A binder for this site has to cover exposed hydrophobic side chains while satisfying the charged and polar groups scattered among them, which are costly to strip of water. The site lies on the helices of an Orientia tsutsugamushi protein with two tetratricopeptide repeats, and the binder is a nanobody.

Target sequence: MKFVKYITAVLLLTLLNTAIASKRNNNQHVTSEILMQDKARLAEKHFYVGISFLKLNKYQEAIENFDLAIKYKPNYSEAYINKVICLDSLGQQQAAIENFDLAIKYNPNLAEANYNKGFCLEVN

Starting nanobody: QVQLQESGGGLVQAGGSLRLSCAASGSIISFSAVGWYRQAPGKQRELVAHSLVSSITRYADSVKGRFTISRDNAKNTVYLQMNSLKPEDTAVYYCNAGNRIAGSPDYDYWGQGTQVTVSS

Backbone model:
């Protein structure tokens, strides 16, 4: 009788500890996802503000916003591609090449699609 | 309403050279991307040379080392220097210009085309 109550208590404590650990891990996961979503939202905000400046030929202001987008999302290949346009328009060809290499590094398919746009025009 | 007009095509003997020009006119839109395409009889249009910006270019394998794309922004003009021409280069050549802003719709303008004929 005393032995059975001991095994039951150990099993219940084990189940409780397992449930507590699972709940704590899930809460850390959700908090981390919310923080990553906030960074992604800020990166996207600055990315589209950068596009608005780029369309107005305000290249330095566009670069500043693409740099903020990259600060929040360092692998933001689209922001690097759009910086290439801005940097080349400012005559900064070496910096444009460096940003294109970063765009390739983080998303080779996107950079290649922009680079090879002519091969894709047939899909229309 | 931008218009592109190609010039500089014609008849040339194999091994010869031509320089194609593409002049942009009308409402001014900044172009980041320019390209040259060609269409031979009975074939699909294919890329010849593309420039995303002045410093980033790509060529079809069949023209690498022989053709060079360039631009003169002051003249609003795009060039294709074609050297060591072959009969297989015979086609109508089209210029293309537009923008390539990631995360925004692309738009392109096309020229009317210029004939290049390379005799053997």
């Amino acid at each position: 009788m005393k032995f059975v109550k001991y095994i039951t208590a150990v099993l219940l404590l084990t189940l409780l500890n397992t449930a507590i650990a699972s709940k704590r891990n899930n809460n850390q996961h959700v908090t981390s996802e919310i923080l990553m979503q906030d960074k992604a939202r800020l990166a996207e905000k600055h990315f589209y503000v950068g596009i608005s400046f780029l369309k107005l030929n305000k290249y330095q202001e566009a670069i500043e916003n693409f740099d903020l987008a990259i600060k929040y999302k360092p692998n933001y290949s689209e922001a690097y591609i759009n910086k290439v346009i801005c940097l080349d328009s400012l005559g900064q060809q070496q910096a444009a090449i460096e940003n294109f290499d970063l765009a390739i590094k983080y998303n080779p398919n996107l950079a290649e699609a922009n680079y090879n746009k002519g091969f894709c025009l047939e899909v229309n | 309403q931008v218009q592109l007009q190609e010039s500089g095509g014609g008849l040339v003997q194999a091994g010869g050279s031509l320089r194609l020009s593409c002049a942009a006119s009308g409402s001014i839109i900044s172009f980041s991307a320019v390209g040259w395409y060609r269409q031979a009889p009975g074939k699909q249009r294919e890329l010849v040379a593309h420039s995303l910006v002045s410093s980033i270019t790509r060529y079809a394998d069949s023209v690498k080392g022989r053709f060079t794309i360039s631009r003169d922004n002051a003249k609003n003009t795009v060039y294709l220097q074609m050297n060591s021409l072959k009969p297989e280069d015979t086609a109508v050549y089209y210029c293309n210009a537009g923008n390539r802003i990631a995360g925004s719709p692309d738009y392109d303008y096309w020229g009317q085309g210029t004939q290049v004929t390379v005799s053997s």

All structures and binding outcomes here are computed, not measured. Numbering runs sequentially along each chain, without an antibody scheme. Each variant changes the working design, meaning the best nanobody so far.

## Variant 1: S54D/S55I

With S54D/S55I in CDR2, the binder is predicted to roughly match the starting design. Both serines hydrogen-bond to target D88, S54 through its backbone. The new aspartate puts a like charge beside D88, while the isoleucine lies against target A96 and I97. That packing may offset the polar losses. The starting design stays.

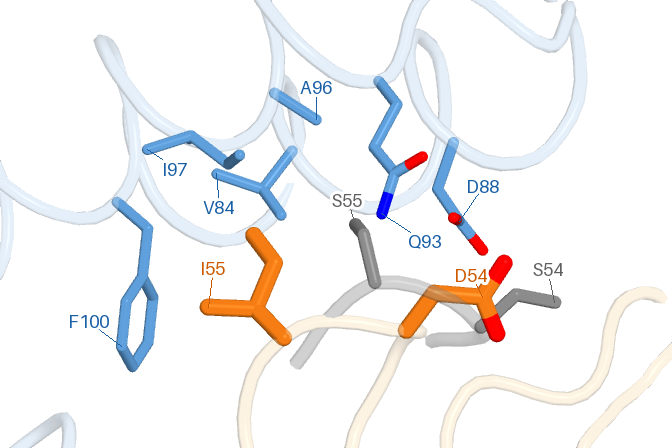
S54D/S55I near target D88, A96 and I97, with old side chains gray, new ones orange and target residues blue. Throughout, dashed lines are the polar contacts of just the one model drawn; a bond that most other predictions lack is treated as absent in the text.

## Variant 2: S32Y/I56T

The binder takes S32Y/I56T, and its predicted grip loosens greatly. Originally, S32 in CDR1 touches target I85, and I56 in CDR2 meets target F100 and Y115. The variant cannot be placed reliably, so crowding by tyrosine and lost hydrophobic contact with threonine are only guesses.

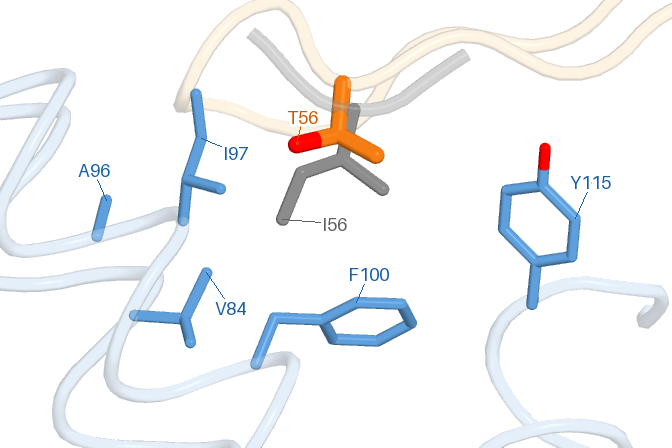
I56T, overlaid on the earlier pose, near target I97, F100 and Y115.

## Variant 3: G103L/D108N

For G103L/D108N in CDR3, binding is expected to deteriorate. Binder G103 only grazes target F47, Y48 and I51, as binder D108 does target L121. With no dependable model of the new complex, these faint contacts leave the loss unexplained.

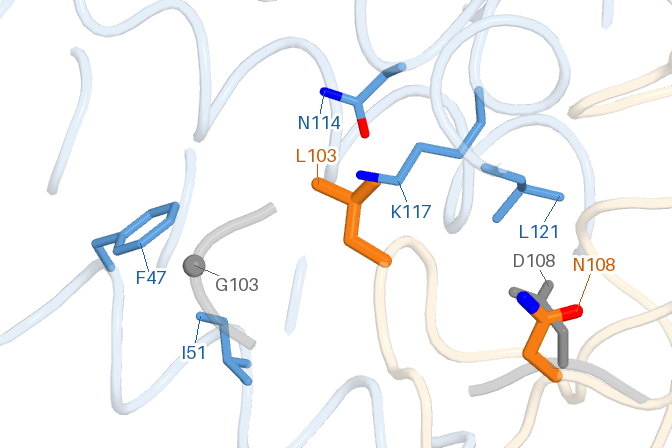
G103L/D108N, overlaid on the earlier pose, near target F47, I51 and L121.

## Variant 4: I28V/V53T

I28V/V53T is predicted to make the binder more potent. In CDR2, V53 lies against target V84, I85 and D88; the similarly sized threonine keeps only the D88 contact but adds a hydrogen bond to it. Position 28 in CDR1 has no stable contact either way. The binder also shifts, bringing its R100 onto target I85, so the source of the gain is uncertain. Both changes are carried forward.

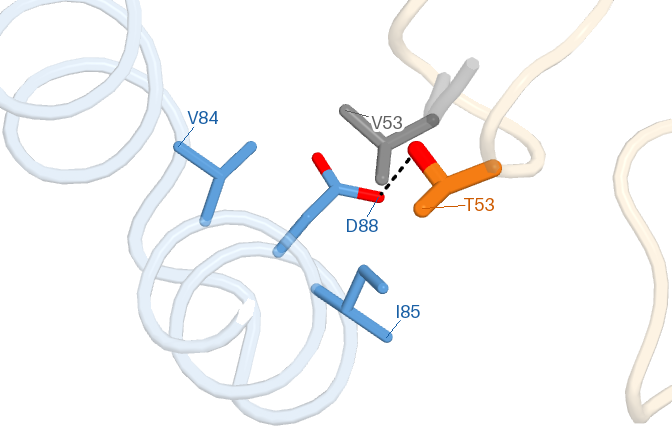
V53T beside target V84, I85 and D88.

## Variant 5: S55P

With S55P in place, the binder underperforms the working design in the prediction. This CDR2 serine hydrogen-bonds to target D88 and Q93, whereas proline rests on target I97 in a shifted pose. Proline has neither a hydroxyl nor a backbone NH to donate, which plausibly explains the loss.

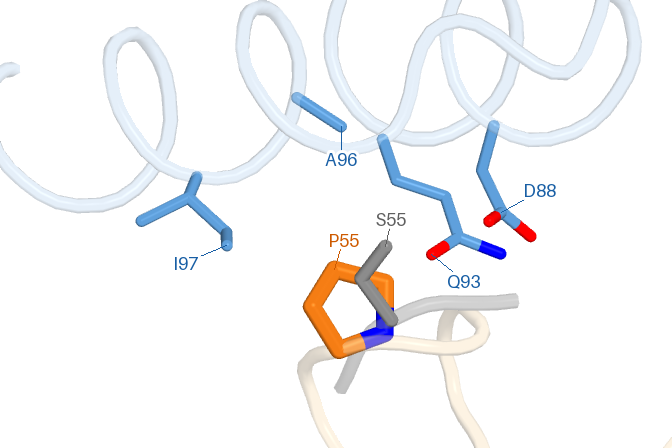
S55P near target D88, Q93 and I97, with the old binder overlaid on the new pose.

## Variant 6: S55N/I101T

Changing the binder by S55N/I101T weakens its modelled hold. The pose moves, and asparagine merely brushes target D88 and Q93, the serine's hydrogen-bond partners. In CDR3, I101 covers target I51 and L54, but the smaller, more polar threonine reaches only I51. Either loss could matter.

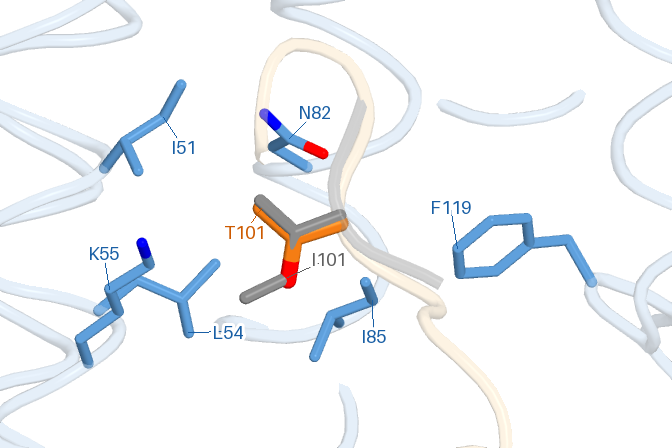
I101T near target I51 and L54.

## Variant 7: T53E

For T53E, predicted binding deteriorates sharply. Glutamate still touches target D88, but replaces a hydrogen-bond donor with a second negative charge. Repulsion between the carboxylates is the likely cause.

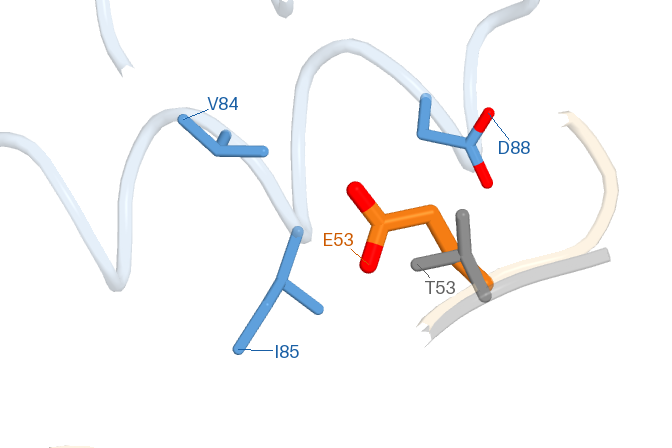
T53E beside target V84, I85 and D88.

## Variant 8: G103I

G103I is expected to leave the binder far less potent, and no trustworthy pose emerges. Since glycine hardly contacts target F47, Y48 and I51, its value may lie in taking little room or permitting a CDR3 backbone shape that other residues resist.

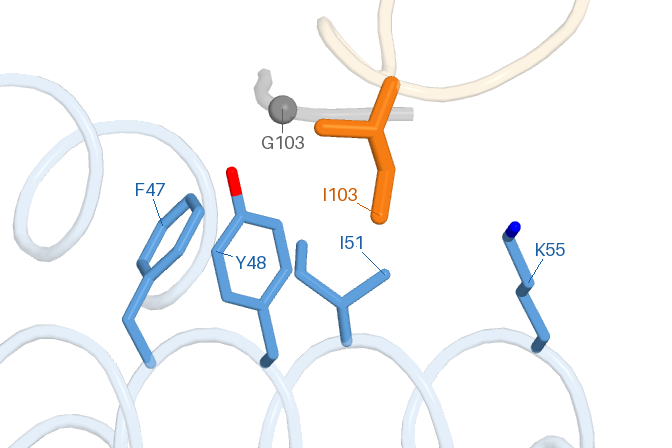
G103I near target F47, Y48 and I51.

## Variant 9: G103T/S104W

With G103T/S104W, the binder is predicted to fall far behind the working design. CDR3 loses both its glycine and the serine that hydrogen-bonds to target K55. The added bulk may distort the loop, though the new pose is too uncertain to tell.

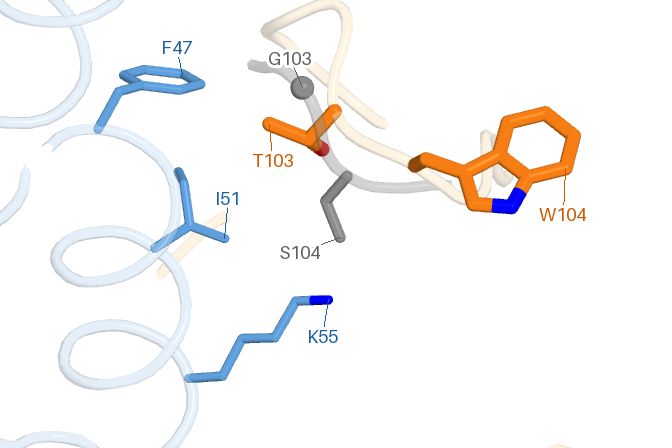
G103T/S104W near target F47, I51 and K55.

## Variant 10: G98R

The binder takes G98R, and its predicted grip tightens. This CDR3 glycine has no lasting target contact, whereas arginine reaches target K117. Both are positive, so the benefit presumably comes from packing along their hydrocarbon stems or from adjustments elsewhere: binder S55 gains a backbone hydrogen bond to target D88, and binder W110 meets target L121. G98R joins the working design.

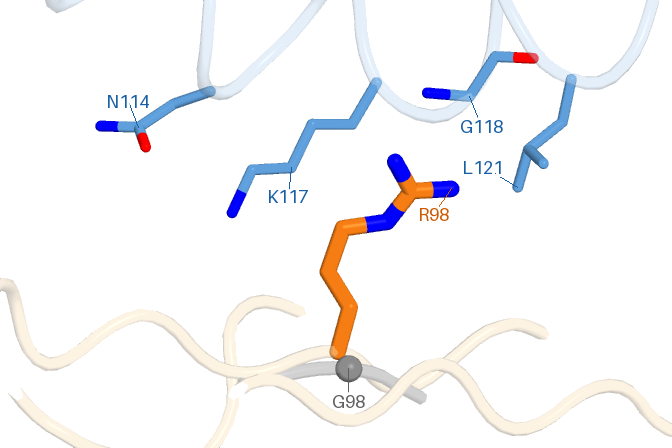
G98R near target N114, K117 and L121.

## Variant 11: I101Y/G103I

For I101Y/G103I, computed binding drops steeply. Tyrosine trades target I51 for I85 and makes a backbone hydrogen bond to target N82, while the new isoleucine meets target F47 and Y48. However, the binder shifts, and its S54 and S55 lose their backbone bonds to target D88. Local gains seem to come at CDR2's expense.

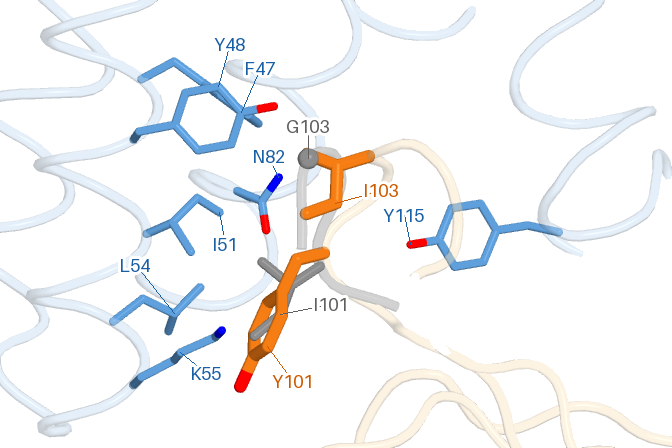
I101Y/G103I near target F47, Y48, L54 and N82.

## Variant 12: G103P

G103P is predicted to render the binder less potent. Proline contacts target F47 more fully than glycine does, but the pose moves, breaking CDR2's backbone bonds to target D88 and the bond from binder S104 to target K55. A rigid ring may suit this loop poorly.

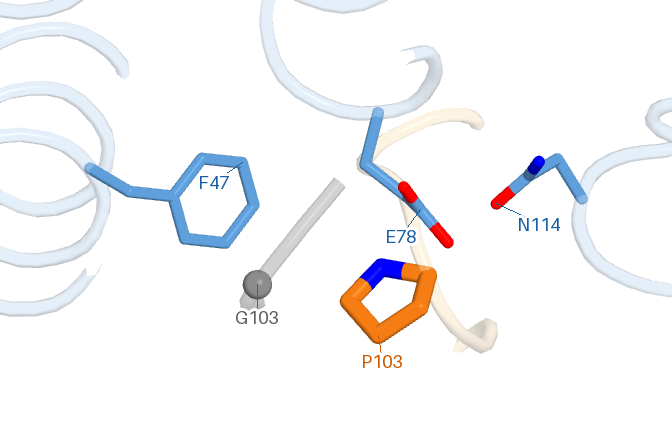
G103P near target F47, E78 and N114, with the old binder overlaid on the new pose.

## Variant 13: G103T/S104Y

With G103T/S104Y, the modelled binder greatly underperforms the working design. Threonine only skims target F47 and Y48, and tyrosine loses serine's hydrogen bond to target K55. The shifted pose also lacks the backbone bonds to target D88 and the salt bridge from binder D106 to target K117, suggesting widespread disruption.

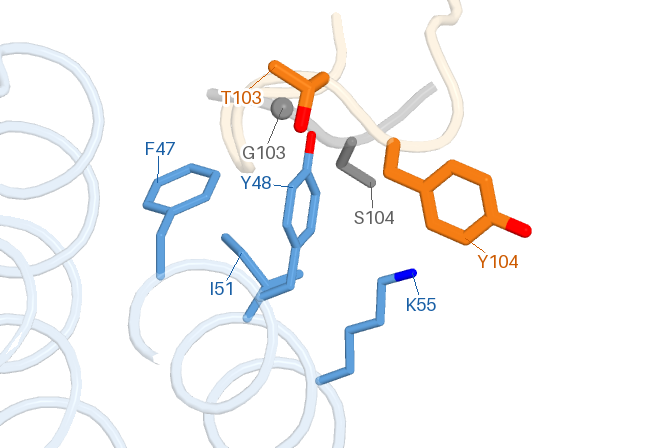
G103T/S104Y near target F47, Y48 and K55.

## Variant 14: R98Y/R100L

Altering CDR3 by R98Y/R100L loosens the predicted grip. Tyrosine keeps the contact with target K117, and leucine the one with target I85. Elsewhere, binder H50 leaves target Y115 and binder I101 gains target K55. These contacts explain little, though removing two positive charges may matter.

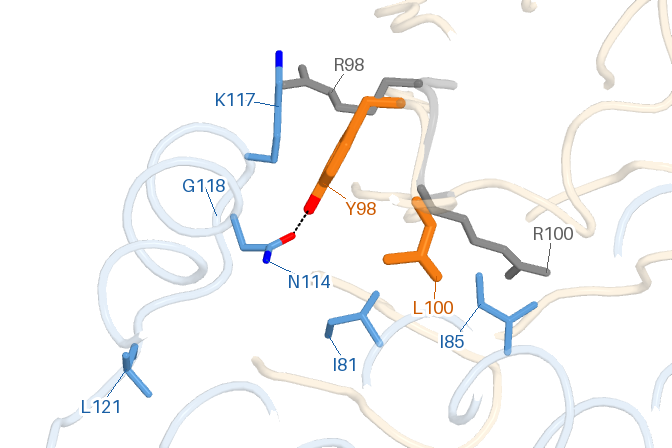
R98Y/R100L near target I85 and K117.

## Variant 15: L52W/G103I

For L52W/G103I, binding is expected to worsen greatly. In CDR2, tryptophan keeps leucine's contact with target F100 and adds I81 and V84, while isoleucine meets target F47 and Y48. Yet the pose shifts, pulling binder I101 off target I51 and binder A102 off target E78. G103I fares very poorly alone, so tryptophan's effect is unknown.

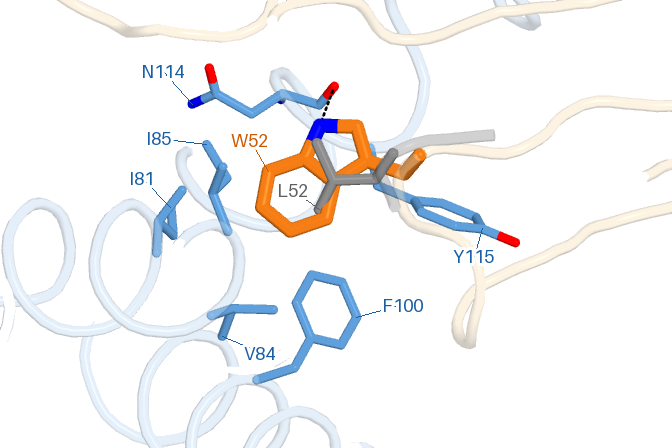
L52W near target I81, V84 and F100.

## Variant 16: S54G/I101P

S54G/I101P is predicted to make the binder much less potent, with no reliable pose. Glycine may loosen the CDR2 backbone that bonds to target D88, and proline may bend CDR3 away from target I51 and L54, which isoleucine covers.

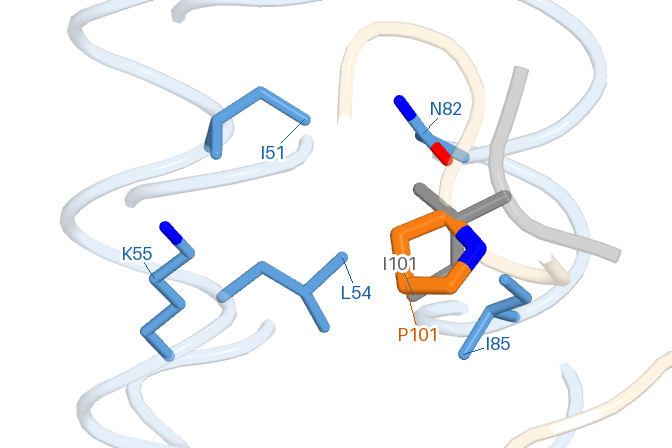
I101P near target I51, L54 and N82.

## Variant 17: S54R/I101F

With S54R/I101F, predicted binding falls far below that of the working design. Despite its complementary charge, arginine finds no steady partner, and the backbone bond to target D88 disappears. Phenylalanine keeps target L54 but exchanges I51 for I85. Either larger side chain could drive the accompanying shift, which also separates binder S104 from target K55.

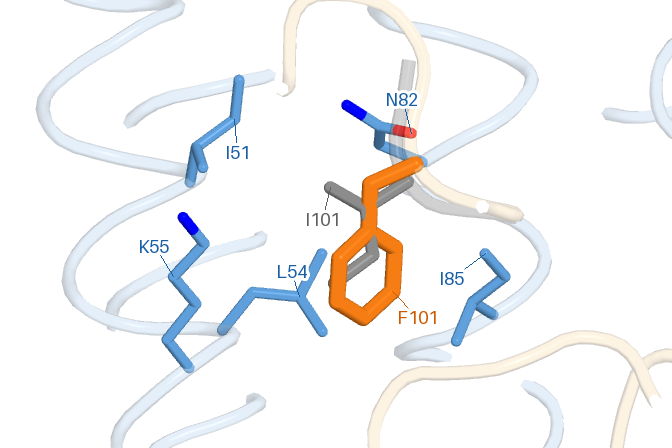
I101F near target I51, L54 and I85.

## Variant 18: T53V/R58L

The binder takes T53V/R58L in CDR2, and its modelled grip tightens. Threonine by now only rests against target D88, while the restored valine also covers target V84 and I85. Leucine keeps arginine's contact with target Y115 without the charge. Both plausibly suit this hydrophobic patch, although their effects cannot be separated and framework contacts with target G118 and L121 are lost. Both changes are kept.

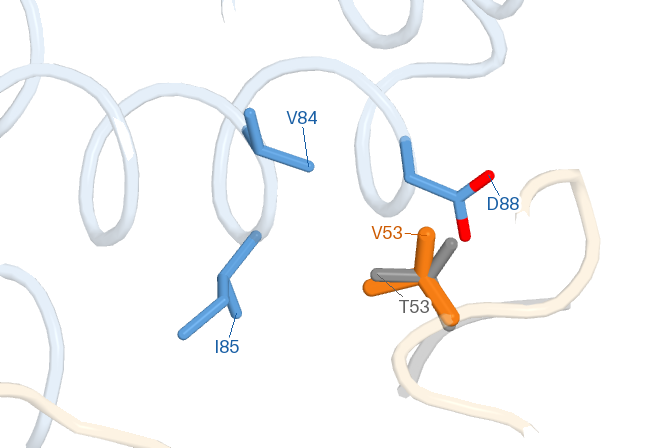
T53V beside target V84, I85 and D88.

## What the predictions favor

The best design is I28V/R58L/G98R, with position 53 back to valine. It is predicted to bind far better than the start, and its interface is modelled with confidence.

Final sequence: QVQLQESGGGLVQAGGSLRLSCAASGSVISFSAVGWYRQAPGKQRELVAHSLVSSITLYADSVKGRFTISRDNAKNTVYLQMNSLKPEDTAVYYCNARNRIAGSPDYDYWGQGTQVTVSS

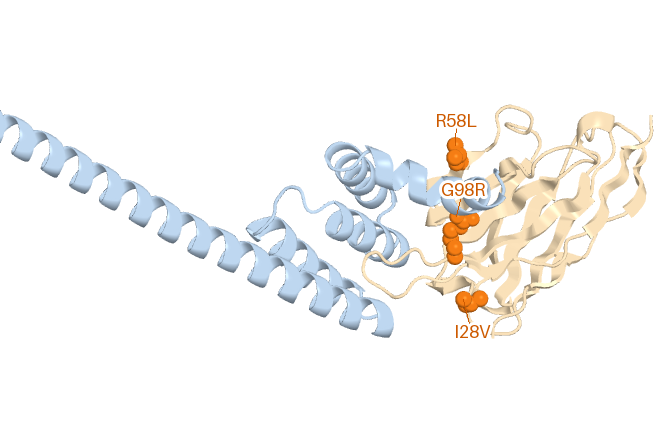
The final complex, with the target pale blue, the binder pale orange and the I28V/R58L/G98R side chains as orange spheres.

In CDR2, the predictions favor aliphatic side chains (L52, V53, I56 and L58) over target V84, I85, I97, F100 and Y115, with serines at 54 and 55 hydrogen-bonding to target D88. Threonine is also workable at binder position 53.

In CDR3, they favor I101 against target I51 and L54, and R100 against target I85. Polar links run from the binder's A102 backbone to target N82, from S104 to target K55 and from D106 to target K117. Arginine is preferred to glycine at binder position 98, although it is not among the final model's contacts.

The predictions disfavor glutamate at binder position 53, proline at 55, and every tested replacement of G103. Variants changing I101 or S104 also lose, though always with a second change present. Above all, keep that glycine, and avoid extra packing that costs the hydrogen bonds to target D88 and K55.